Target, the SEC7 domain of human Golgi-specific brefeldin A-resistance guanine nucleotide exchange factor 1: ELIEIKNKKKLLITGTEQFNQKPKKGIQFLQEKGLLTIPMDNTEVAQWLRENPRLDKKMIGEFVSDRKNIDLLESFVSTFSFQGLRLDEALRLYLEAFRLPGEAPVIQRLLEAFTERWMNCNGSPFANSDACFSLAYAVIMLNTDQHNHNVRKQNAPMTLEEFRKNLKGVNGGKDFEQDILEDMYHAIKNE

Starting minibinder: SKKDIEYMQMIVRKFIIMLVKNLIELLEEDPNFIKTQTAIDYAEAITNFIKKFNLDYDVKKLKKEFDEVLAKGNDVEKLISILKDVAKKLQ

Backbone model:
């Protein structure tokens, strides 16, 4: 029984190492060893991606964002509980679970999935999902602007007023609640 | 590194395209939006981010075009055309 537990841990570690080199190989290895279901169970894999701290976050991002894995992305996003979280807090929780890939269409797919989940968890407080997407992306842009060494060398970081101005009319022709924008701005700036 | 700079510029390009799309939607819903301070603020944000992040775009020409069309305040189709060109070139 101790030997079986040790062997299972070794197989999980090996599968993790293989996933970090090539996600599909890691999944296939664990399936062949009976540690993941055949055919791939999206809920099972989504939980494994969330619970395993040894997985490479870049590889998680690439795997869940692969167009062949659309159902996995939905399951992955469903593992997050965003009820009662401000959009920036939820976005931080989401983007800490993986590394956002650099390709624009992939970024859009990942953030659309996030905003749909967040809106559903919080009673759809904004005009629509596009408004939520715009606000989520503005938070990512604010973080990039506040924390990028090359930008800070040459230019002052975005101010709260600039952040507000970038979002005028974005909430279905109206503005977002100004206290929420201010809270989000300061949370990102102070990170 | 060169890859980190390219990644950051991709984030910024997508953000600028989002600002462009937002402004176009506001203009299509209400053509009088071209006369607002907010339309001026959008155009300034677009120009400033292109410059701030050293994107490959003729910022002087763009600023001149924005300034001319916004000062006149009556040619929504020209402003939308300029905005669509920005989105196309940054894409």
């Amino acid at each position: 029984e101790l030997i079986e537990i040790k062997n299972k841990k070794k197989l999980l570690i090996t599968g993790t190492e293989q996933f970090n080199q090539k996600p599909k190989k890691g999944i296939q290895f664990l399936q062949e060893k009976g540690l993941l279901t055949i055919p791939m169970d999206n809920t099972e894999v989504a939980q494994w991606l969330r619970e395993n701290p040894r997985l490479d976050k870049k590889m998680i991002g690439e795997f869940v964002s692969d167009r062949k894995n659309i159902d996995l992305l939905e399951s992955f996003v469903s593992t997050f509980s965003f009820q009662g979280l401000r959009l920036d807090e939820a976005l931080r929780l989401y983007l800490e679970a993986f590394r956002l890939p650099g390709e624009a269409p992939v970024i859009q797919r990942l953030l659309e999935a996030f905003t749909e989940r967040w809106m559903n968890c919080n009673g759809s407080p904004f005009a629509n999902s596009d408004a939520c997407f715009s606000l989520a992306y503005a938070v990512i842009m604010l973080n990039t602007d506040q924390h990028n060494h090359n930008v800070r060398k040459q230019n002052a970081p975005m101010t709260l007023e600039e952040f507000r101005k970038n979002l005028k009319g974005v909430n279905g022709g109206k503005d977002f609640e100004q206290d929420i924008l201010e809270d989000m701005y300061h949370a990102i700036k102070n990170e | 590194s060169k890859k980190d700079i390219e990644y950051m510029q991709m984030i910024v390009r997508k953000f600028i395209i989002m600002l462009v799309k937002n402004l176009i939607e506001l203009l299509e819903e209400d053509p009088n939006f071209i006369k607002t301070q907010t339309a001026i603020d959008y155009a300034e944000a677009i120009t400033n981010f292109i410059k701030k992040f050293n994107l490959d775009y003729d910022v002087k020409k763009l600023k001149k075009e924005f300034d001319e069309v916004l000062a006149k305040g009556n040619d929504v189709e020209k402003l939308i055309s300029i905005l669509k060109d920005v989105a196309k070139k940054l894409q």

The site centres on a helical stretch of the target bearing S134, Y137, A138 and M141, flanked by loops. Binder helices 1 and 3 lie against it. The binder has 91 residues, so every higher number below belongs to the target.

All structures and binding outcomes here are computer predictions, not measurements. Each mutant is compared with the parent sequence, the best design up to that point.

## Mutant 1

Problem: Up, down or flat: how does L26Q+K52T affect predicted binding?

Solution: Down, sharply. In the parent, L26 touches target G173, while K52 meets N155 and hydrogen-bonds to the A156 backbone. The mutant has no reliable pose, and neither replacement can be blamed alone.

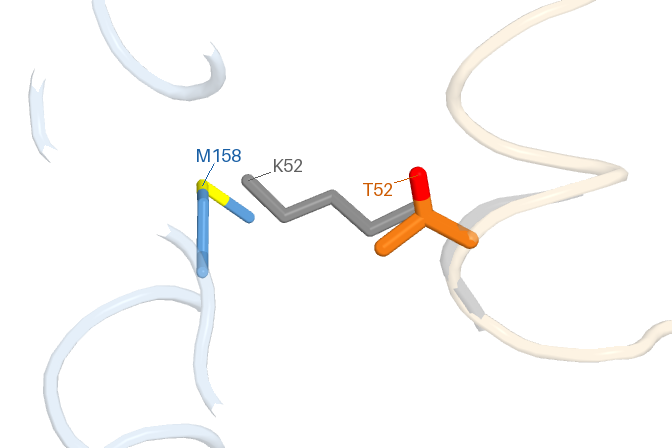
K52T near target M158, with the old binder overlaid on the new pose, the old side chain gray, the new orange and target residues blue. In every panel, a dashed line is a polar contact in that particular model; the text goes by what most predictions agree on, which may be fewer bonds.

## Mutant 2

Problem: Does M8L+I11W compromise predicted recognition of the target?

Solution: Yes, severely. M8 originally rests on target T144 and V151, and I11 on Y137. No dependable pose remains. Tryptophan may be too bulky here, though M8L could contribute.

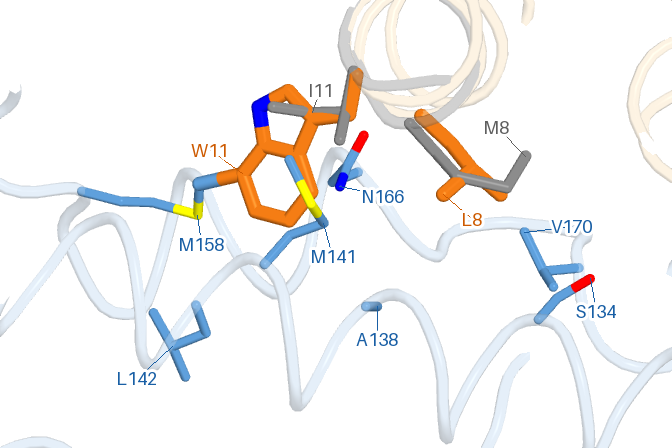
M8L+I11W in overlay, with target S134, A138, M141 and N166.

## Mutant 3

Problem: Does F15V+K52V weaken or strengthen the modelled association?

Solution: It weakens it greatly, leaving the pose uncertain. Valine probably cannot cover target Y137, A138 and M141 as the F15 ring does, and its side chain cannot supply K52's hydrogen bond to A156.

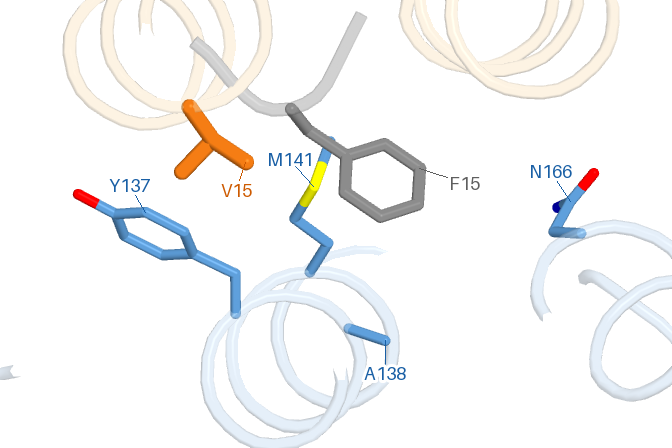
F15V with target Y137, A138, M141 and N166.

## Mutant 4

Problem: Explain briefly how M8N+F15I changes predicted binding.

Solution: It erodes it badly, and no convincing pose emerges. A polar residue replaces the methionine lying on target T144 and V151, and the ring against Y137, A138 and M141 is again removed. Either could be responsible.

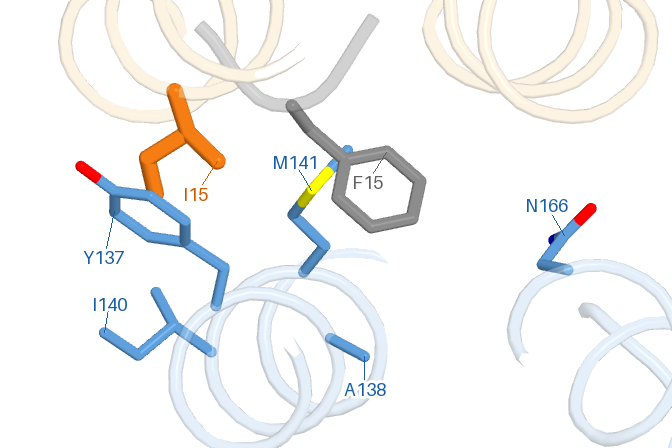
F15I with target Y137, A138, I140 and M141.

## Mutant 5

Problem: Any predicted binding penalty from K14H?

Solution: None; it is a large bonus. Histidine gives up lysine's hydrogen bond to target Q108, keeps Y137 and adds A104. Elsewhere, binder F53 gains D145. A shorter, mostly neutral side chain may suit this largely nonpolar spot. K14H enters the parent sequence.

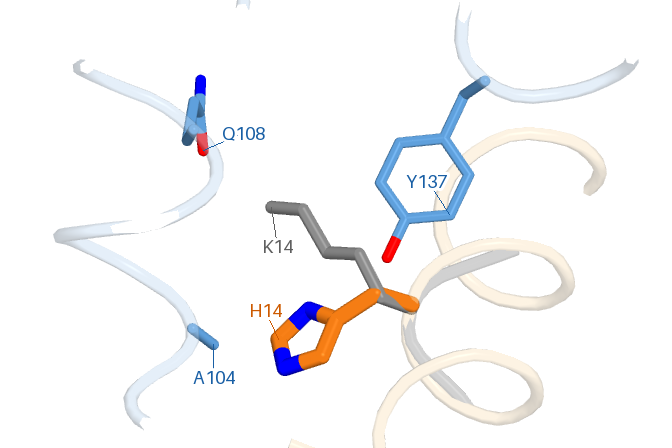
K14H with target A104, Q108 and Y137.

## Mutant 6

Problem: Is M8K+I11W expected to bind less or more avidly than the parent sequence?

Solution: Far less avidly, with no trustworthy pose. In this parent, M8 meets target N148 and V151, and I11 grazes I107, Y137, I140 and T144. Light contact need not mean room for tryptophan, although the added charge may also hurt.

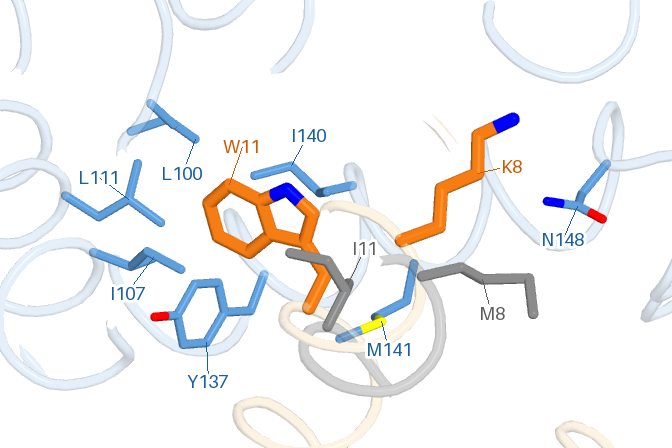
M8K+I11W with target I107, Y137, I140 and N148.

## Mutant 7

Problem: Up, down or flat: what does Y42F do to computed binding?

Solution: Flat. Removing the hydroxyl costs a hydrogen bond to the target K168 backbone, but the ring settles on G169 and V170, plausibly an even trade. The parent keeps Y42.

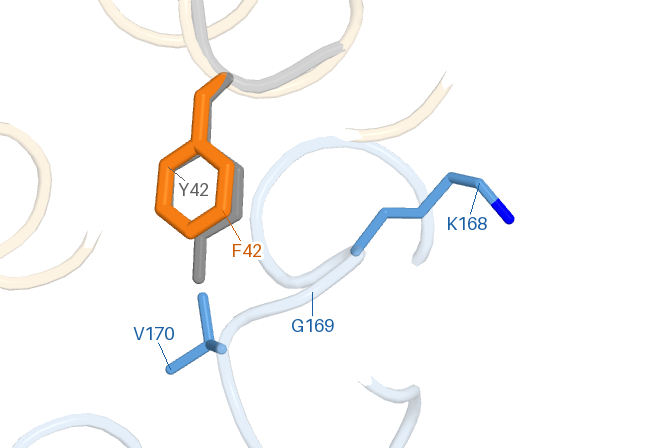
Y42F in overlay, with target K168, G169 and V170.

## Mutant 8

Problem: Does M18I+Y42F compromise modelled recognition?

Solution: No, it is essentially unaffected. Isoleucine, also hydrophobic, retains methionine's contacts with target S134 and Y137 and adds F133. F42 makes the same trade as before. Neither is kept.

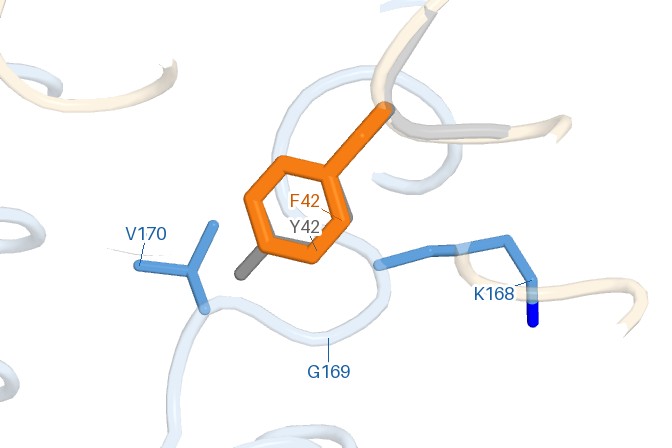
Y42F beside target K168, G169 and V170, with the old binder overlaid.

## Mutant 9

Problem: Does S1G+H14G weaken or strengthen the predicted association?

Solution: It strengthens it. Position 1 has no lasting target contact either way, and G14 only brushes target Y137, whereas H14 leans on both A104 and Y137. These contacts do not explain the gain; relief of crowding is one possibility. Both replacements carry forward.

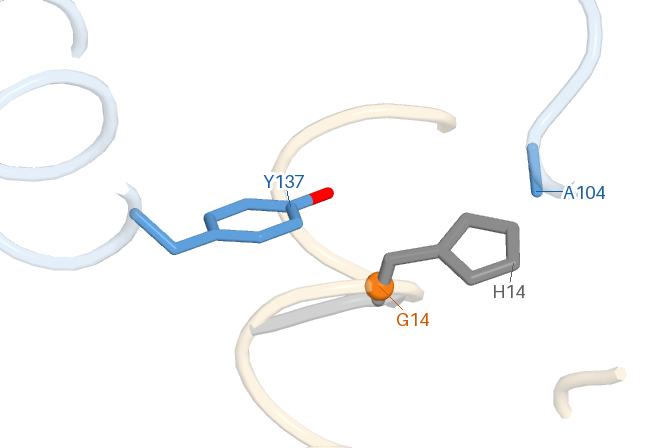
H14G with target A104 and Y137.

## Mutant 10

Problem: How does M18S change computed binding?

Solution: It erodes it. Serine hydrogen-bonds to target S134 and touches F133, but methionine's contact with Y137 disappears and the binder shifts. The new bond apparently cannot make up for lost hydrophobic bulk.

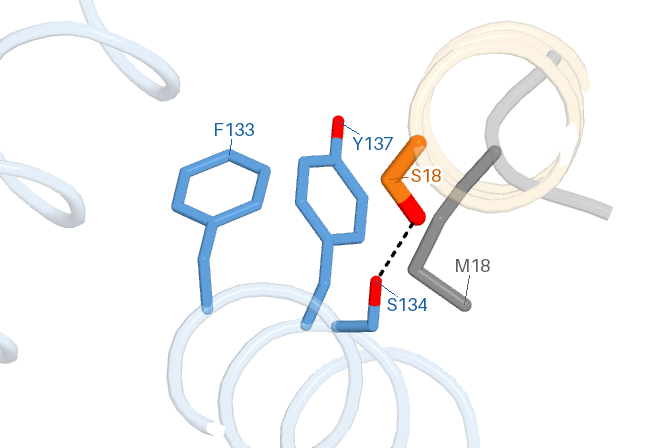
M18S with target F133, S134 and Y137.

## Mutant 11

Problem: Any expected binding penalty from M18I+Y42F in the current parent?

Solution: None, and no bonus either. Again I18 adds target F133 to S134 and Y137, and F42 exchanges the K168 backbone bond for contact with G169 and V170. The parent sequence stands.

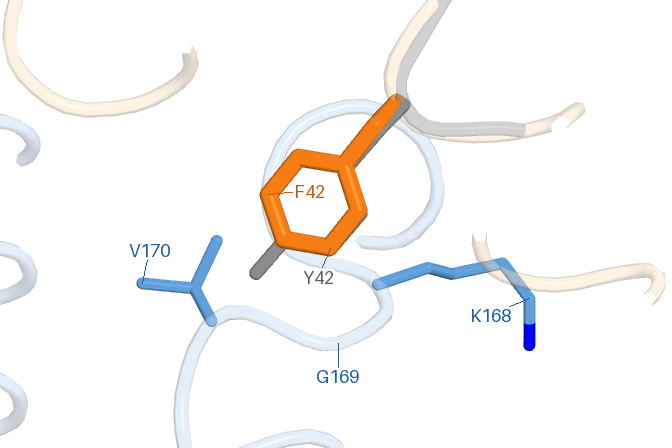
Overlaid view of Y42F with target K168, G169 and V170.

## Mutant 12

Problem: Is M10E+I11L predicted to bind less or more avidly than the parent sequence?

Solution: About equally avidly. E10 keeps target G102, loses I107, and gains E103 and a hydrogen bond to the A104 backbone. L11 preserves the backbone bond to Y137 and nestles among I107, Y137, I140 and M141. Leucine seems to fit this hydrophobic patch, but the pair is not adopted.

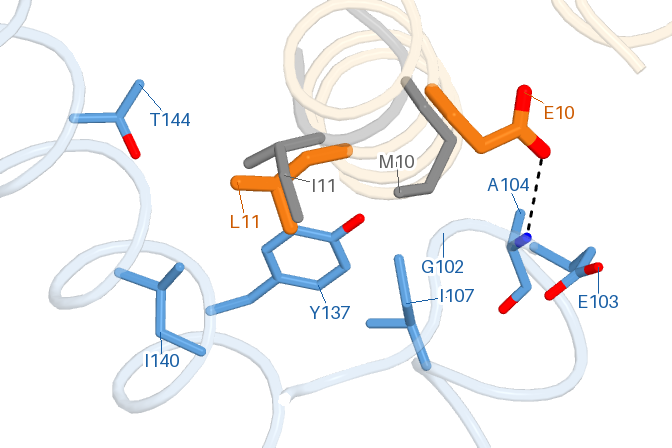
M10E+I11L with target E103, A104, I107, Y137 and I140.

## Mutant 13

Problem: Up, down or flat: how does D41W affect modelled binding?

Solution: Down, steeply. Tryptophan keeps contact with target K165 and adds K168, but removes a negative charge near these lysines, which may be the cost. Binder Y7, M8 and L19 also lose contacts.

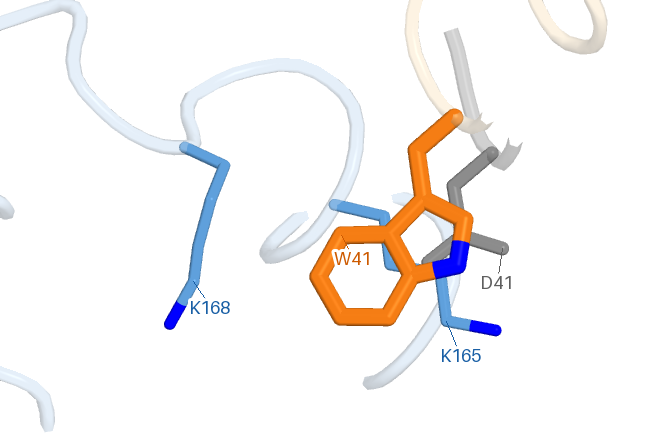
D41W with target K165 and K168.

## Mutant 14

Problem: Does M10H compromise predicted recognition?

Solution: No, it stays about level. Histidine holds target G102 and lets go of I107, suggesting that this methionine contact is dispensable. The parent retains M10.

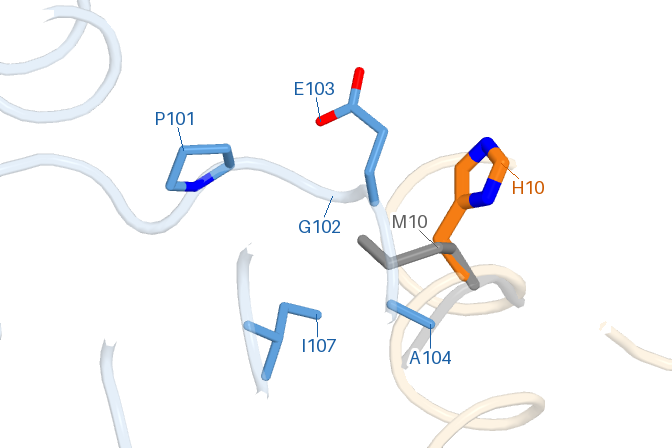
M10H with target G102, A104 and I107.

## Mutant 15

Problem: Does M10H+I11F weaken or strengthen the computed association?

Solution: It weakens it drastically, and the binder cannot be placed reliably. Since M10H alone is neutral, suspicion falls on I11F. The backbone of I11 bonds to target Y137, and a rigid ring may not fit at such close quarters, consistent with both I11W mutants.

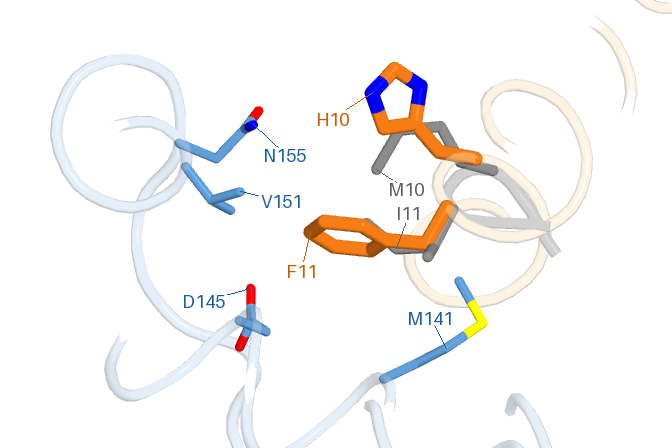
M10H+I11F in overlay, with target M141, D145, V151 and N155.

## Mutant 16

Problem: Say briefly how Y7T+Y42Q changes expected binding.

Solution: It erodes it heavily. T7 loses the tyrosine's hold on target G102, while Q42 still hydrogen-bonds to the K168 backbone. Given that Y42F is tolerated, the ring at 42 may matter more than the bond, but Y7T could equally explain the drop.

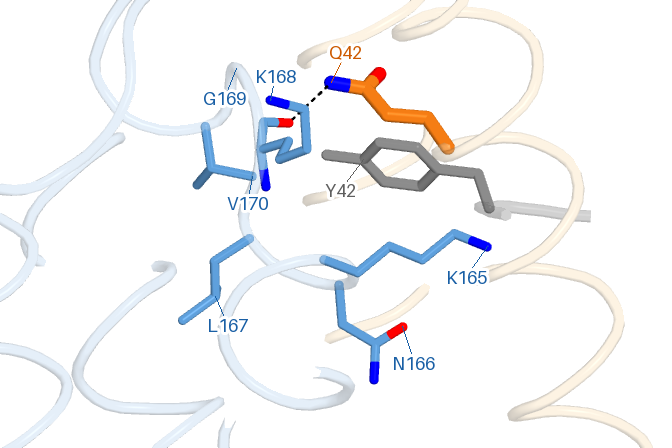
Y42Q with target K168, G169 and V170.

## Mutant 17

Problem: Any modelled binding penalty from F49L+F53Y?

Solution: None; it is a slight bonus. L49 keeps target M141 and N166 but releases M158. Where F53 lies against M141, D145 and V151, Y53 hydrogen-bonds to D145 and touches N155. A hydroxyl suits a carboxylate partner, though neither replacement is tested alone. Both join the parent sequence.

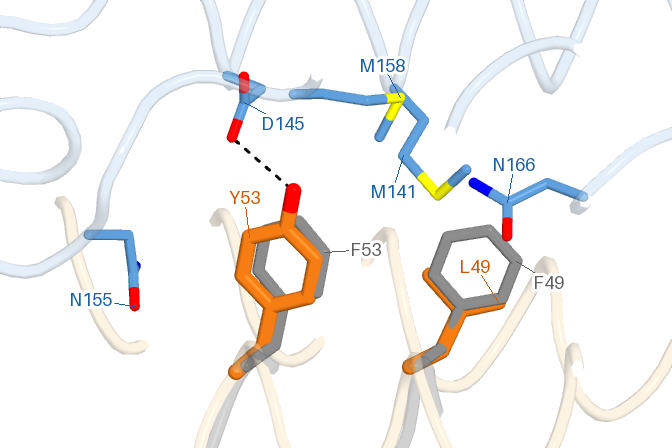
F49L+F53Y in overlay, with target M141, D145, N155 and N166.

## Mutant 18

Problem: Is V12W+E25K expected to bind less or more avidly than the parent sequence?

Solution: About equally avidly. W12 trades target M141 for V151 and a hydrogen bond to T144. K25 turns a like-charge approach to target D130 into a salt bridge. Binder D4 loses N148 and N150, perhaps cancelling any benefit. The pair is not kept.

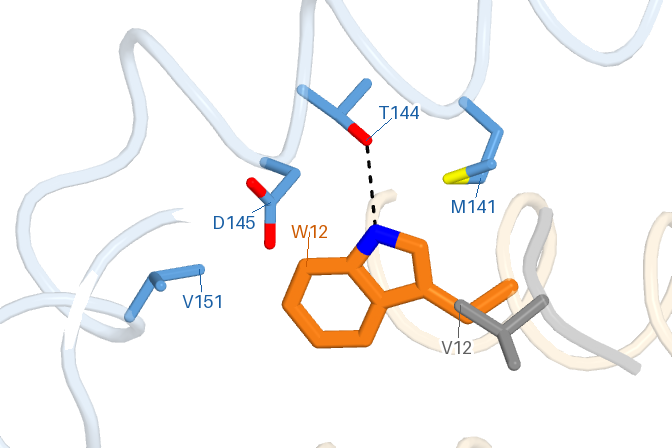
V12W with target M141, T144, D145 and V151.

## What the target wants

The best design carries S1G+K14G+F49L+F53Y and is predicted to bind far better than the start: GKKDIEYMQMIVRGFIIMLVKNLIELLEEDPNFIKTQTAIDYAEAITNLIKKYNLDYDVKKLKKEFDEVLAKGNDVEKLISILKDVAKKLQ

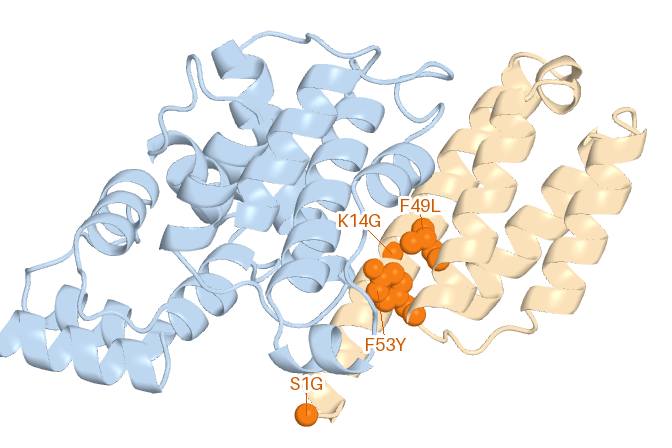
The final complex, with the target pale blue, the binder pale orange and side chains that differ from the start as orange spheres.

The predictions favor a hydrophobic face on binder helix 1: M8 against target T144 and V151, isoleucine or leucine at 11 beside Y137, F15 across Y137, A138 and M141, and methionine or isoleucine at 18 near F133 and S134. Position 14 fares better with histidine than lysine, and the best design has glycine there. Position 10 tolerates polar residues.

Around this core, they favor Y7 against target G102, an aromatic ring at 42 by G169 and V170, and D41 near the target's lysines. L49 against M141 together with Y53 bonded to D145 offers a small edge, while K52 reaches the A156 backbone and E162. Support for keeping Y7, M8, F15, L26, K52 and the ring at 42 comes from paired replacements, so it is less certain.

The predictions disfavor aromatic bulk at 11, smaller branched residues at 15, serine at 18 and tryptophan at 41. An added hydrogen bond or salt bridge does not ensure better predicted binding when other contacts are lost.